# Tuning a minibinder against an anti-sigma factor antagonist

The target is an anti-sigma factor antagonist from Geodermatophilaceae: MTASSLDCVQAEPVFTGVVPTPSALVTLAVAGSASHPQLTVTGEVDCSSAPEVRAVLDQLVDAAPTEVVVDLTCVTFLDSAGLSSLAAAHRRALAAGGRLRVLAATRAVIRPLQITGLWDLLDGQQVDTLAC

The starting design is an 80-residue minibinder: SRLRRVRRKIDRHAVEVYRETGNPRVYRDFSNYLQIYAFIVEMYGDEGRAERAIEELIDDYEDPRERRVIKQYFREFLAD

The two are predicted to dock like this:
């Protein structure tokens, strides 16, 4: 079972400006009930961190909750790997009789969700930024 | 494979943005925009929609000089 489209591959460097490997870009916290869990994500979701987010989402969805709230209000960057992880987890939740829903606060998160159609699909709710 | 060809095309164009701007943040942002383009094409089968969506992201790019560079290389990506 291959996830859609793109592996996490850093651009092939033609020069010496290679950025460090960003292995611990997110903090994840789970709260709520078994039927209505909430995953709070803090930091940057990119190809290096998205697999960790996806693994936790899969674990929550495997318990067949009614609704998983994915709180992205403290996320400052969301790339295509993050978008793919949310879409795939939502599809799995639907198959189990539930769904995902997202909260977001920053333009860096809301705009990619809007332009891909995932904002509407995931019943996105904009929330004012609180202290992160 | 087709996925590998798309990846290489994205990488080629993103590297050129880095060479022109010297800015790894612009490189990261542009690479992400091209990957989102591919995501939308995969999801909807609609290149026109993907193009318009990425143009909206580029139009929102804060620095006008960097925005112009990104816009130029996105056009090159589409033509390639």
């Amino acid at each position: 079972m291959t996830a859609s489209s793109l592996d996490c591959v850093q651009a092939e460097p033609v020069f010496t400006g290679v950025v460090p490997t960003p292995s611990a870009l997110v903090t994840l916290a789970v709260a709520g009930s078994a039927s209505h869990p909430q995953l709070t994500v803090t930091g940057e979701v990119d190809c290096s961190s998205a697999p960790e987010v996806r693994a936790v989402l899969d674990q929550l969805v495997d318990a067949a909750p009614t609704e998983v709230v994915v709180d992205l209000t403290c996320v400052t960057f969301l790339d295509s790997a993050g978008l793919s992880s949310l879409a795939a987890a939502h599809r799995r939740a639907l198959a189990a009789g539930g769904r995902l829903r997202v909260l977001a606060a920053t333009r860096a998160v809301i705009r990619p969700l809007q332009i891909t159609g995932l904002w509407d699909l995931l019943d996105g709710q904009q929330v004012d930024t609180l202290a992160c | 494979s087709r996925l590998r060809r798309v990846r290489r095309k994205i990488d080629r164009h993103a590297v050129e943005v880095y060479r022109e701007t010297g800015n790894p943040r612009v490189y990261r942002d542009f690479s992400n925009y091209l990957q989102i383009y591919a995501f939308i094409v995969e999801m909807y089968g609609d290149e026109g929609r993907a193009e318009r969506a990425i143009e909206e992201l580029i139009d929102d790019y804060e620095d006008p000089r960097e925005r112009r560079v990104i816009k130029q290389y996105f056009r090159e990506f589409l033509a390639d």

The site has several parts. Target residues S80, L83, S84, T116 and L118 form a partly hydrophobic patch that meets the binder's second helix, with F77 and E44 nearby. Target I115, R107 and R111 face the third helix, and the target's N-terminal stretch, from L6 to F15, runs past the first.

Every structure and binding effect described here is computed, and none is measured. Each round is compared with the parent sequence, the best design up to that point.

Round 1. The binder takes two substitutions, D11->R and I40->L. D11 only grazes target E12, while I40 rests against target T116. Predicted binding is weaker. R11 finds no steady partner and L40 still meets T116, while binder Y27 and Q35 pick up target E12 and V9. Leucine's different branching may fit less well, but the contacts show no clear cause.

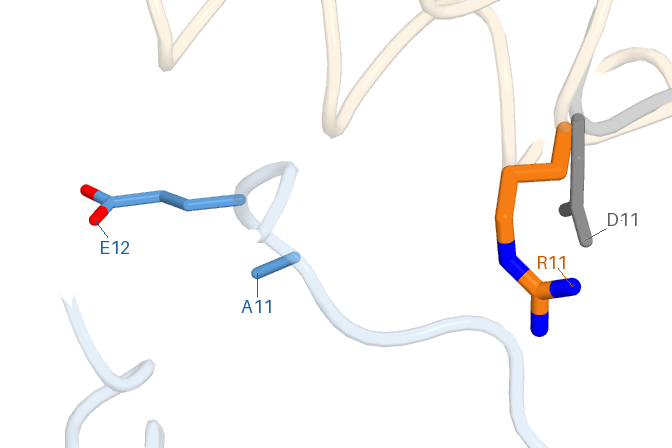
D11->R near target A11 and E12, with the old side chain in gray, the new one in orange and target residues in blue. Here and below, any dashes link polar atoms that lie close in one sampled model; only those that persist from model to model count as bonds in the text.

Round 2. Next come Y27->M and F39->I. Y27 has no steady target contact, whereas F39 lies against target L83, S84, T116 and L118. Computed binding goes down sharply. I39 touches S80, L83 and S84 but misses T116 and L118, the binder shifts, and its R28 loses a salt bridge to target E44. Isoleucine is probably too short to span the patch, though M27 could also contribute.

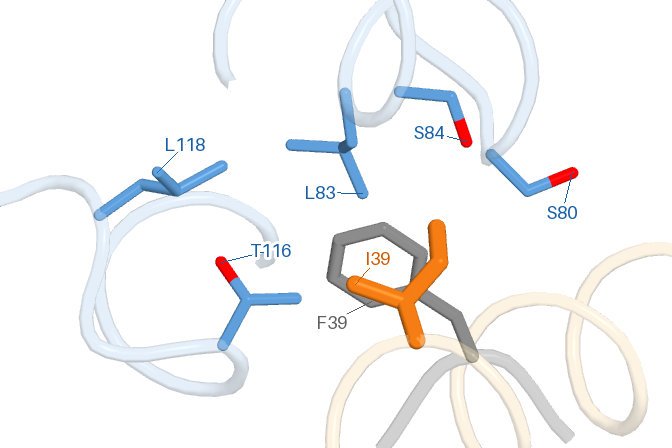
F39->I with target S80, L83, S84, T116 and L118.

Round 3. D60->E lengthens a binder side chain that forms salt bridges with target R107 and R111. Predicted affinity increases, and E60 joins the parent sequence. The partners are unchanged, so the gain may be geometric: an extra methylene could let the carboxylate reach both arginines with less strain.

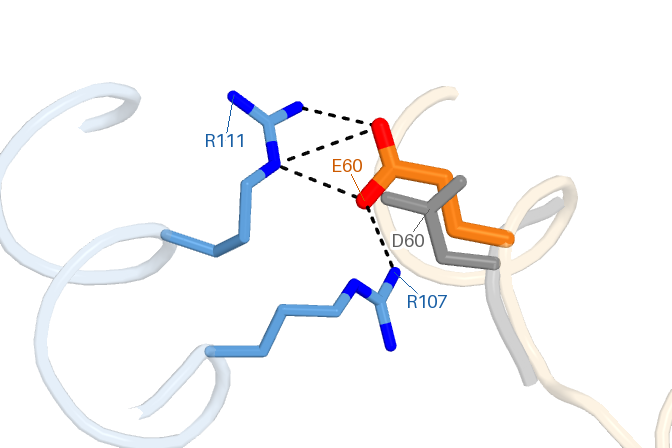
D60->E with target R107 and R111.

Round 4. E60->Q replaces the carboxylate in those salt bridges with a neutral amide. The design ranks far lower. Q60 loses both bridges and merely brushes target R107. Since glutamine and glutamate are nearly the same size, the negative charge appears to be what this position needs.

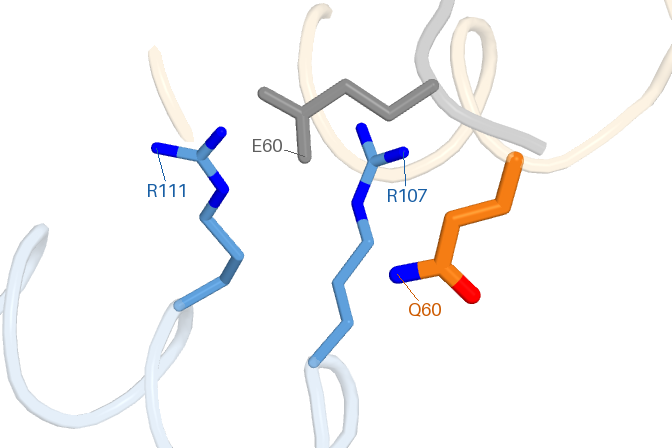
E60->Q with target R107 and R111.

Round 5. I40->T puts a smaller, polar residue where isoleucine leans on target T116. This variant is expected to be a weaker binder. T40 hardly reaches T116, suggesting that isoleucine's nonpolar bulk supplies useful packing.

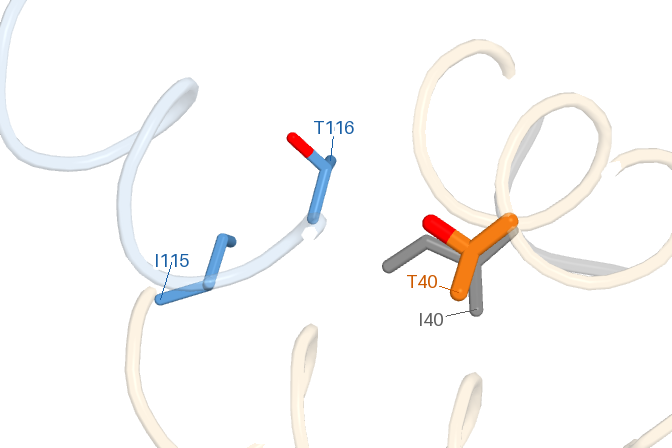
I40->T with target I115 and T116.

Round 6. D11->R returns, now paired with Q35->G. D11 has no steady contact in the parent sequence, and Q35 hydrogen-bonds to target S80. Predicted binding is stronger, and both substitutions are carried forward. R11 grazes target V9 and Q10, G35 grazes S80, and binder I10 gains a contact with V9. Removing the glutamine may let the target's N-terminal stretch settle closer, but neither substitution is tested alone, so the credit stays with the pair.

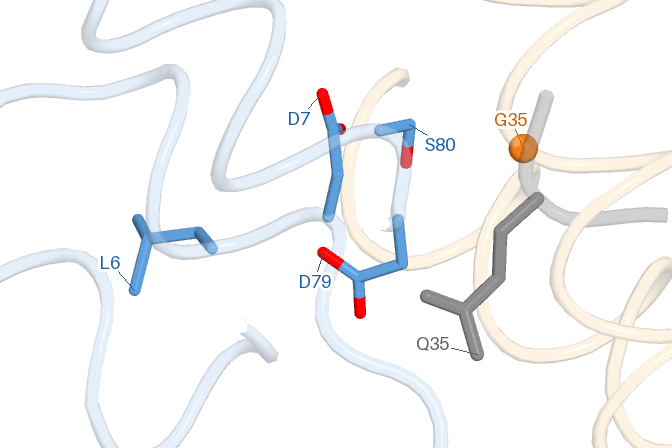
Q35->G with target L6, D7, D79 and S80.

Round 7. R49->Q and E60->R are made together. R49 lightly touches target T116 and G117, and E60 pairs with target R107 and R111. Predicted affinity decreases steeply. Q49 has no steady contact, R60 brings positive charge close to both arginines, and binder E56 loses its contact with target I115. Repulsion is the likely main cause, consistent with round 4, although R49->Q may add to the loss.

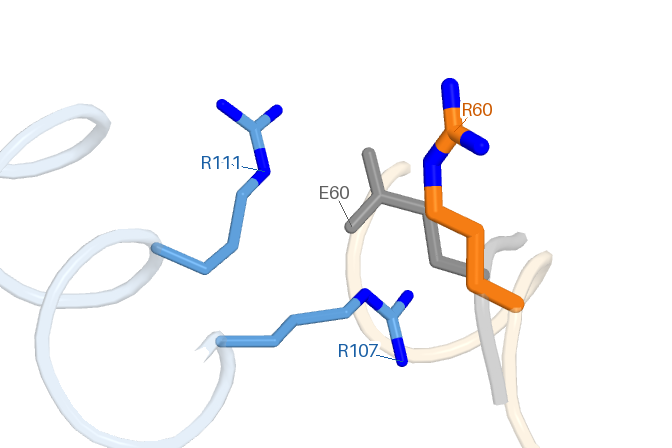
E60->R with target R107 and R111.

Round 8. F39->H changes the ring that now covers target L83, S84, A87, T116 and L118. Computed binding goes down. H39 hydrogen-bonds to S84 and still touches T116, but gives up L83, A87 and L118. One polar bond apparently cannot repay that much hydrophobic contact.

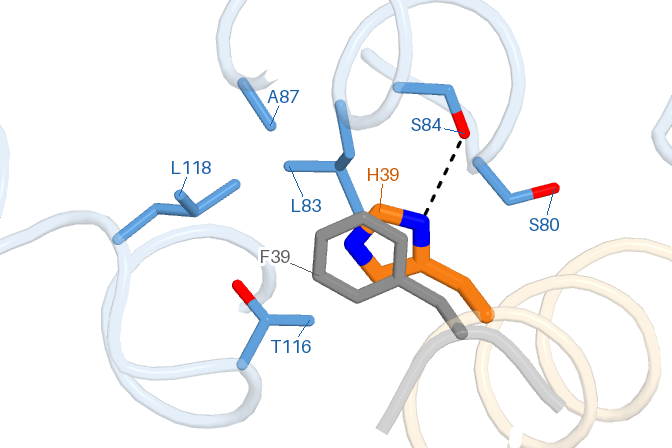
F39->H with target S80, L83, S84, A87, T116 and L118.

Round 9. This round combines Y27->W with F39->E. In the current parent sequence, Y27 hydrogen-bonds to the backbone of target Q10 and touches A11 and P13, while F39 covers its usual patch. Predicted binding is much weaker. W27 has no steady contact, and the binder moves so that E39 meets target A87 and A88 and forms a salt bridge with R91. Binder I10, Y18 and R28 lose contacts too. A carboxylate is costly to bury among leucines, which may drive the move, though the tryptophan could share the blame.

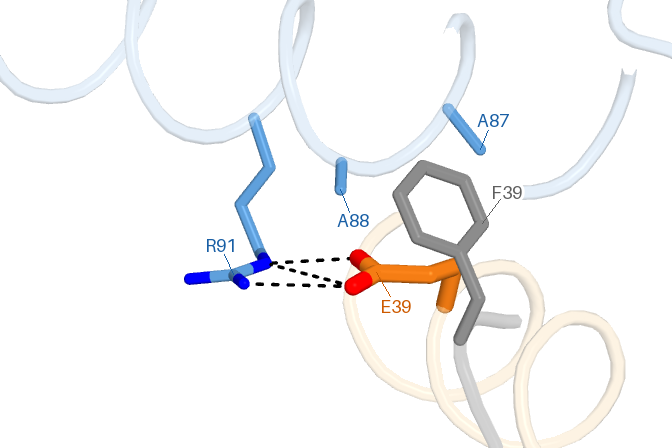
F39->E with target A87, A88 and R91, the old binder overlaid on the new pose.

Round 10. Y18->F removes the hydroxyl from a ring that sits against target P13 and F15. Predicted affinity is about the same, so Y18 stays. F18 touches V14 and F15, which suggests that the ring is enough and the hydroxyl adds little.

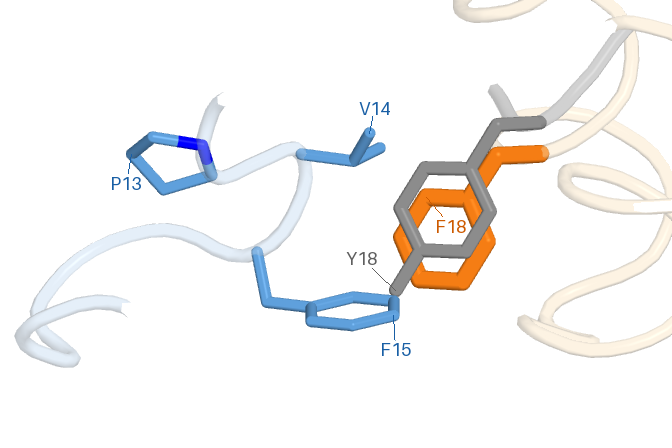
Y18->F with target P13, V14 and F15.

Round 11. The substitutions are R7->T and I36->N. R7 hydrogen-bonds to the backbone of target C8, and I36 presses against target L83. The pair ranks lower. T7 touches target D7 instead, N36 only skims its neighbors, and binder N32 loses its hydrogen bond to the backbone of target S80. A polar amide is probably a poor partner for L83, but losing the arginine's bond could matter as well.

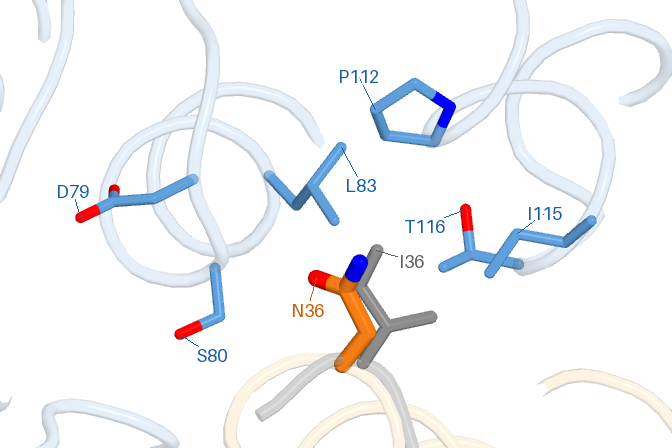
I36->N with target D79, S80, L83, P112, I115 and T116.

Round 12. R11->M is paired with A53->V. R11 brushes target V9 and Q10, and A53 sits against target I115. The result is expected to be a weaker binder. M11 touches V9 and V53 still meets I115, but the binder shifts, losing its contacts from I10 to V9 and Y18 to F15, along with the R28 salt bridge. Valine may be too bulky for the gap beside I115, though this pair cannot establish that.

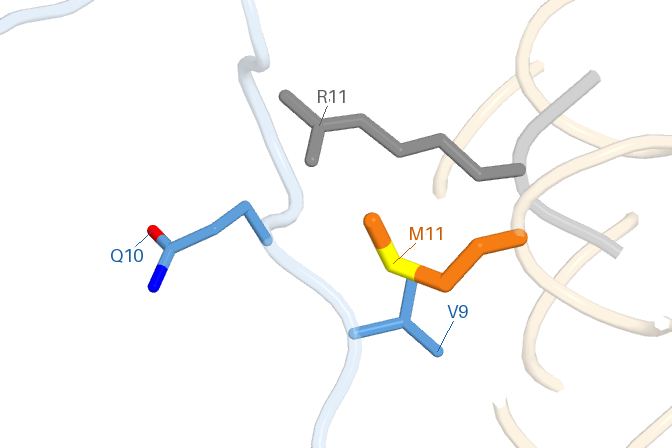
R11->M with target V9 and Q10.

Round 13. R11->Q, made alone, takes the charge off that same light contact with target V9 and Q10. Computed binding holds about level, and the parent sequence is kept. Q11 touches target A11, and binder V6 reaches V9. Positive charge seems unnecessary at position 11, which hints that Q35->G, or simply losing the aspartate, matters more in round 6.

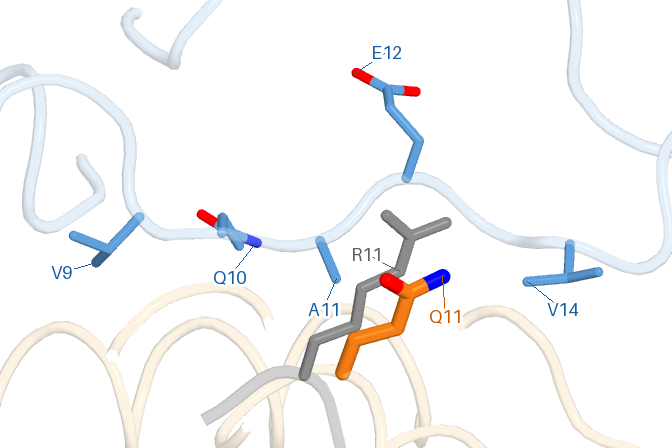
R11->Q with target V9, Q10, A11, E12 and V14.

Round 14. A53->L enlarges the small side chain facing target I115. Predicted affinity decreases. L53 still touches I115, but binder E56 no longer does. Together with round 12, this suggests that extra bulk at position 53 keeps the third helix from seating closely.

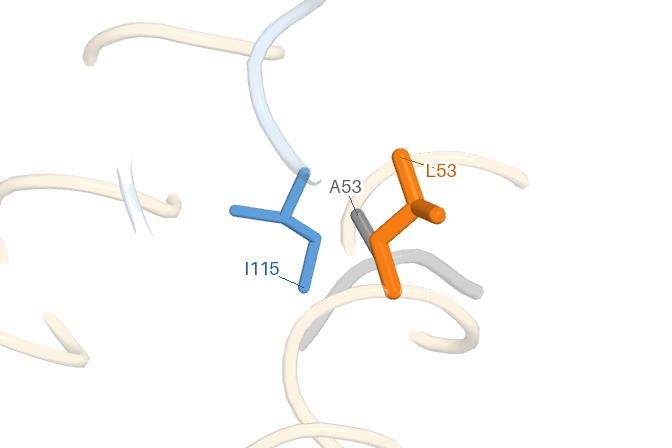
A53->L with target I115.

Round 15. L3->Y alters a residue near the binder's N-terminus that contacts target L6. The design ranks about the same and is not adopted. Y3 touches target S5 instead, apparently trading one peripheral contact for another.

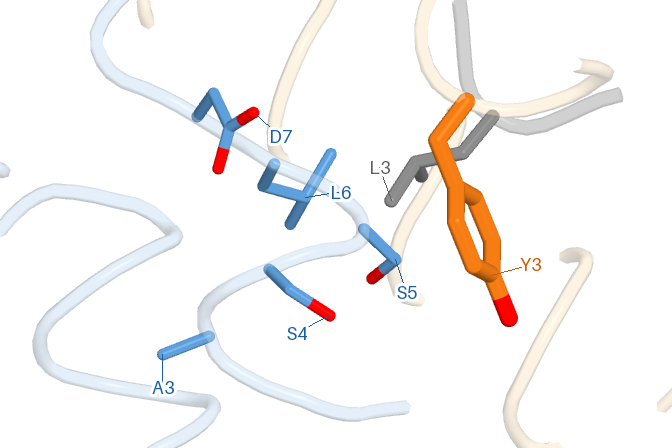
L3->Y with target A3, S4, S5, L6 and D7.

Round 16. Two neighbors change, E56->Q and L57->Y. Both touch target I115, and E56 also forms a salt bridge with target R111. Predicted binding is essentially unchanged, so neither is kept. Q56 only grazes R111 and binder A53 loses I115, while Y57 spreads across R111, P112 and I115. The ring's wider contact may offset the lost bridge, or both effects may be small.

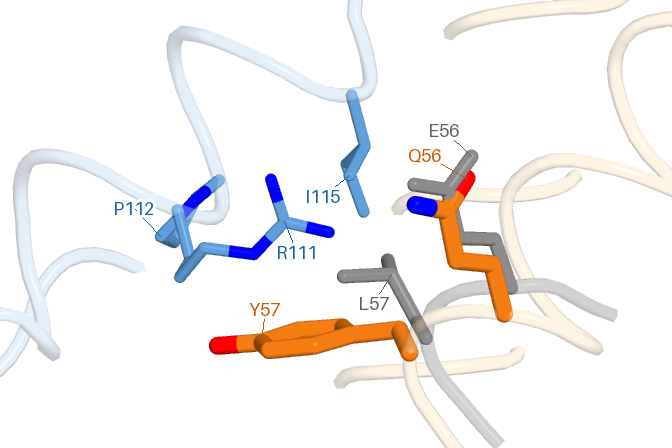
L57->Y and E56->Q with target R111, P112 and I115.

Round 17. Y27->M now appears alone, replacing the tyrosine that bonds to the backbone of target Q10 and touches A11 and P13. Computed binding barely moves, and Y27 remains. M27 keeps A11, and binder S31 gains a hydrogen bond to that residue's backbone. This tolerance points to F39->I as the main problem in round 2, although the parent sequence has changed since then.

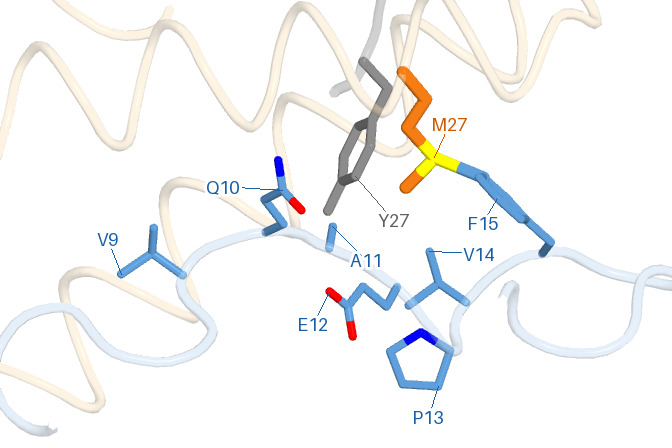
Y27->M with the target stretch from V9 to F15.

Round 18. L3->G removes the side chain that touches target L6. Predicted affinity stays much the same, leaving the parent sequence in place. G3 makes no steady contact, while binder Y27 gains packing against target Q10. With both tyrosine and glycine tolerated, position 3 seems to contribute little.

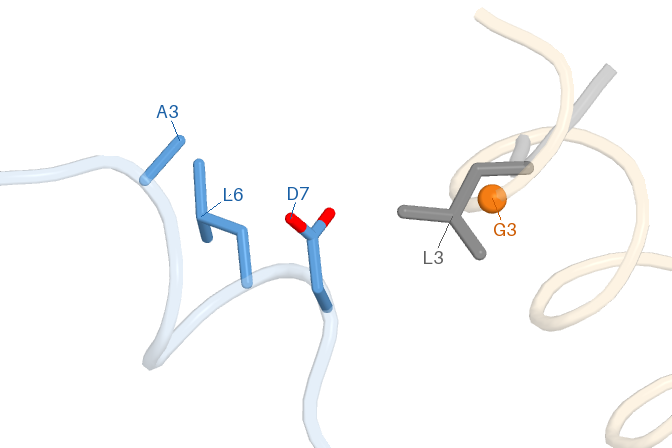
L3->G with target A3, L6 and D7.

Round 19. I10->M and I36->Y replace isoleucines that contact target V9 and L83, respectively. The variant ranks about level with the parent sequence and is set aside. M10 keeps V9, and Y36 hydrogen-bonds to the backbone of target L78 while touching D79, S80, L83, P112 and I115. However, binder N32 loses its bond to the S80 backbone and E56 loses I115, so gains and losses may cancel.

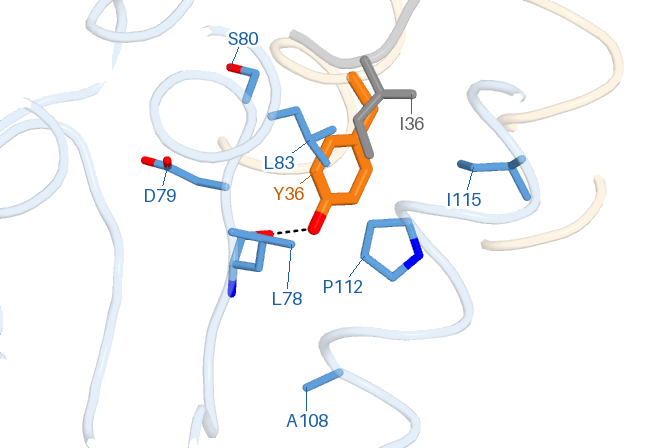
I36->Y with target L78, D79, S80, L83, A108, P112 and I115.

The best design overall comes from round 6 and carries D11->R, Q35->G and D60->E. It ranks far higher than the start in predicted binding, and its interface is modelled with confidence.

Its sequence is: SRLRRVRRKIRRHAVEVYRETGNPRVYRDFSNYLGIYAFIVEMYGDEGRAERAIEELIDEYEDPRERRVIKQYFREFLAD

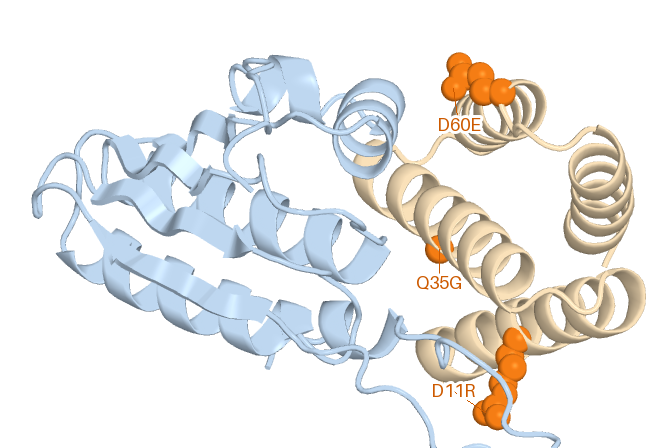
The final complex, with the target in pale blue, the binder in pale orange and the side chains that differ from the start as orange spheres.

For this target, the predictions favor a hydrophobic center with an acidic partner for the arginines beside it. Binder position 39 does best with phenylalanine, spanning target L83, A87, T116 and L118. Position 60 wants a negative charge against target R107 and R111, with glutamate preferred over aspartate. Around these, the models favor isoleucine at 40 against T116, a small alanine at 53 against I115 and, less certainly, a sizable, mostly nonpolar residue at 36 against L83.

Glycine at 35 is favored in combination with arginine or glutamine at 11. Binder R28, N32 and Y44 make polar contacts with target E44, S80 and T116, but are never substituted, so their importance is untested. Positions 3, 11, 18 and 27, along the target's N-terminal stretch, each accept some change with little predicted effect.

The predictions argue against a shorter or polar side chain at 39, a neutral or positive one at 60, a small polar one at 40 and added bulk at 53. They also caution against chasing a new hydrogen bond or salt bridge at the expense of the hydrophobic center.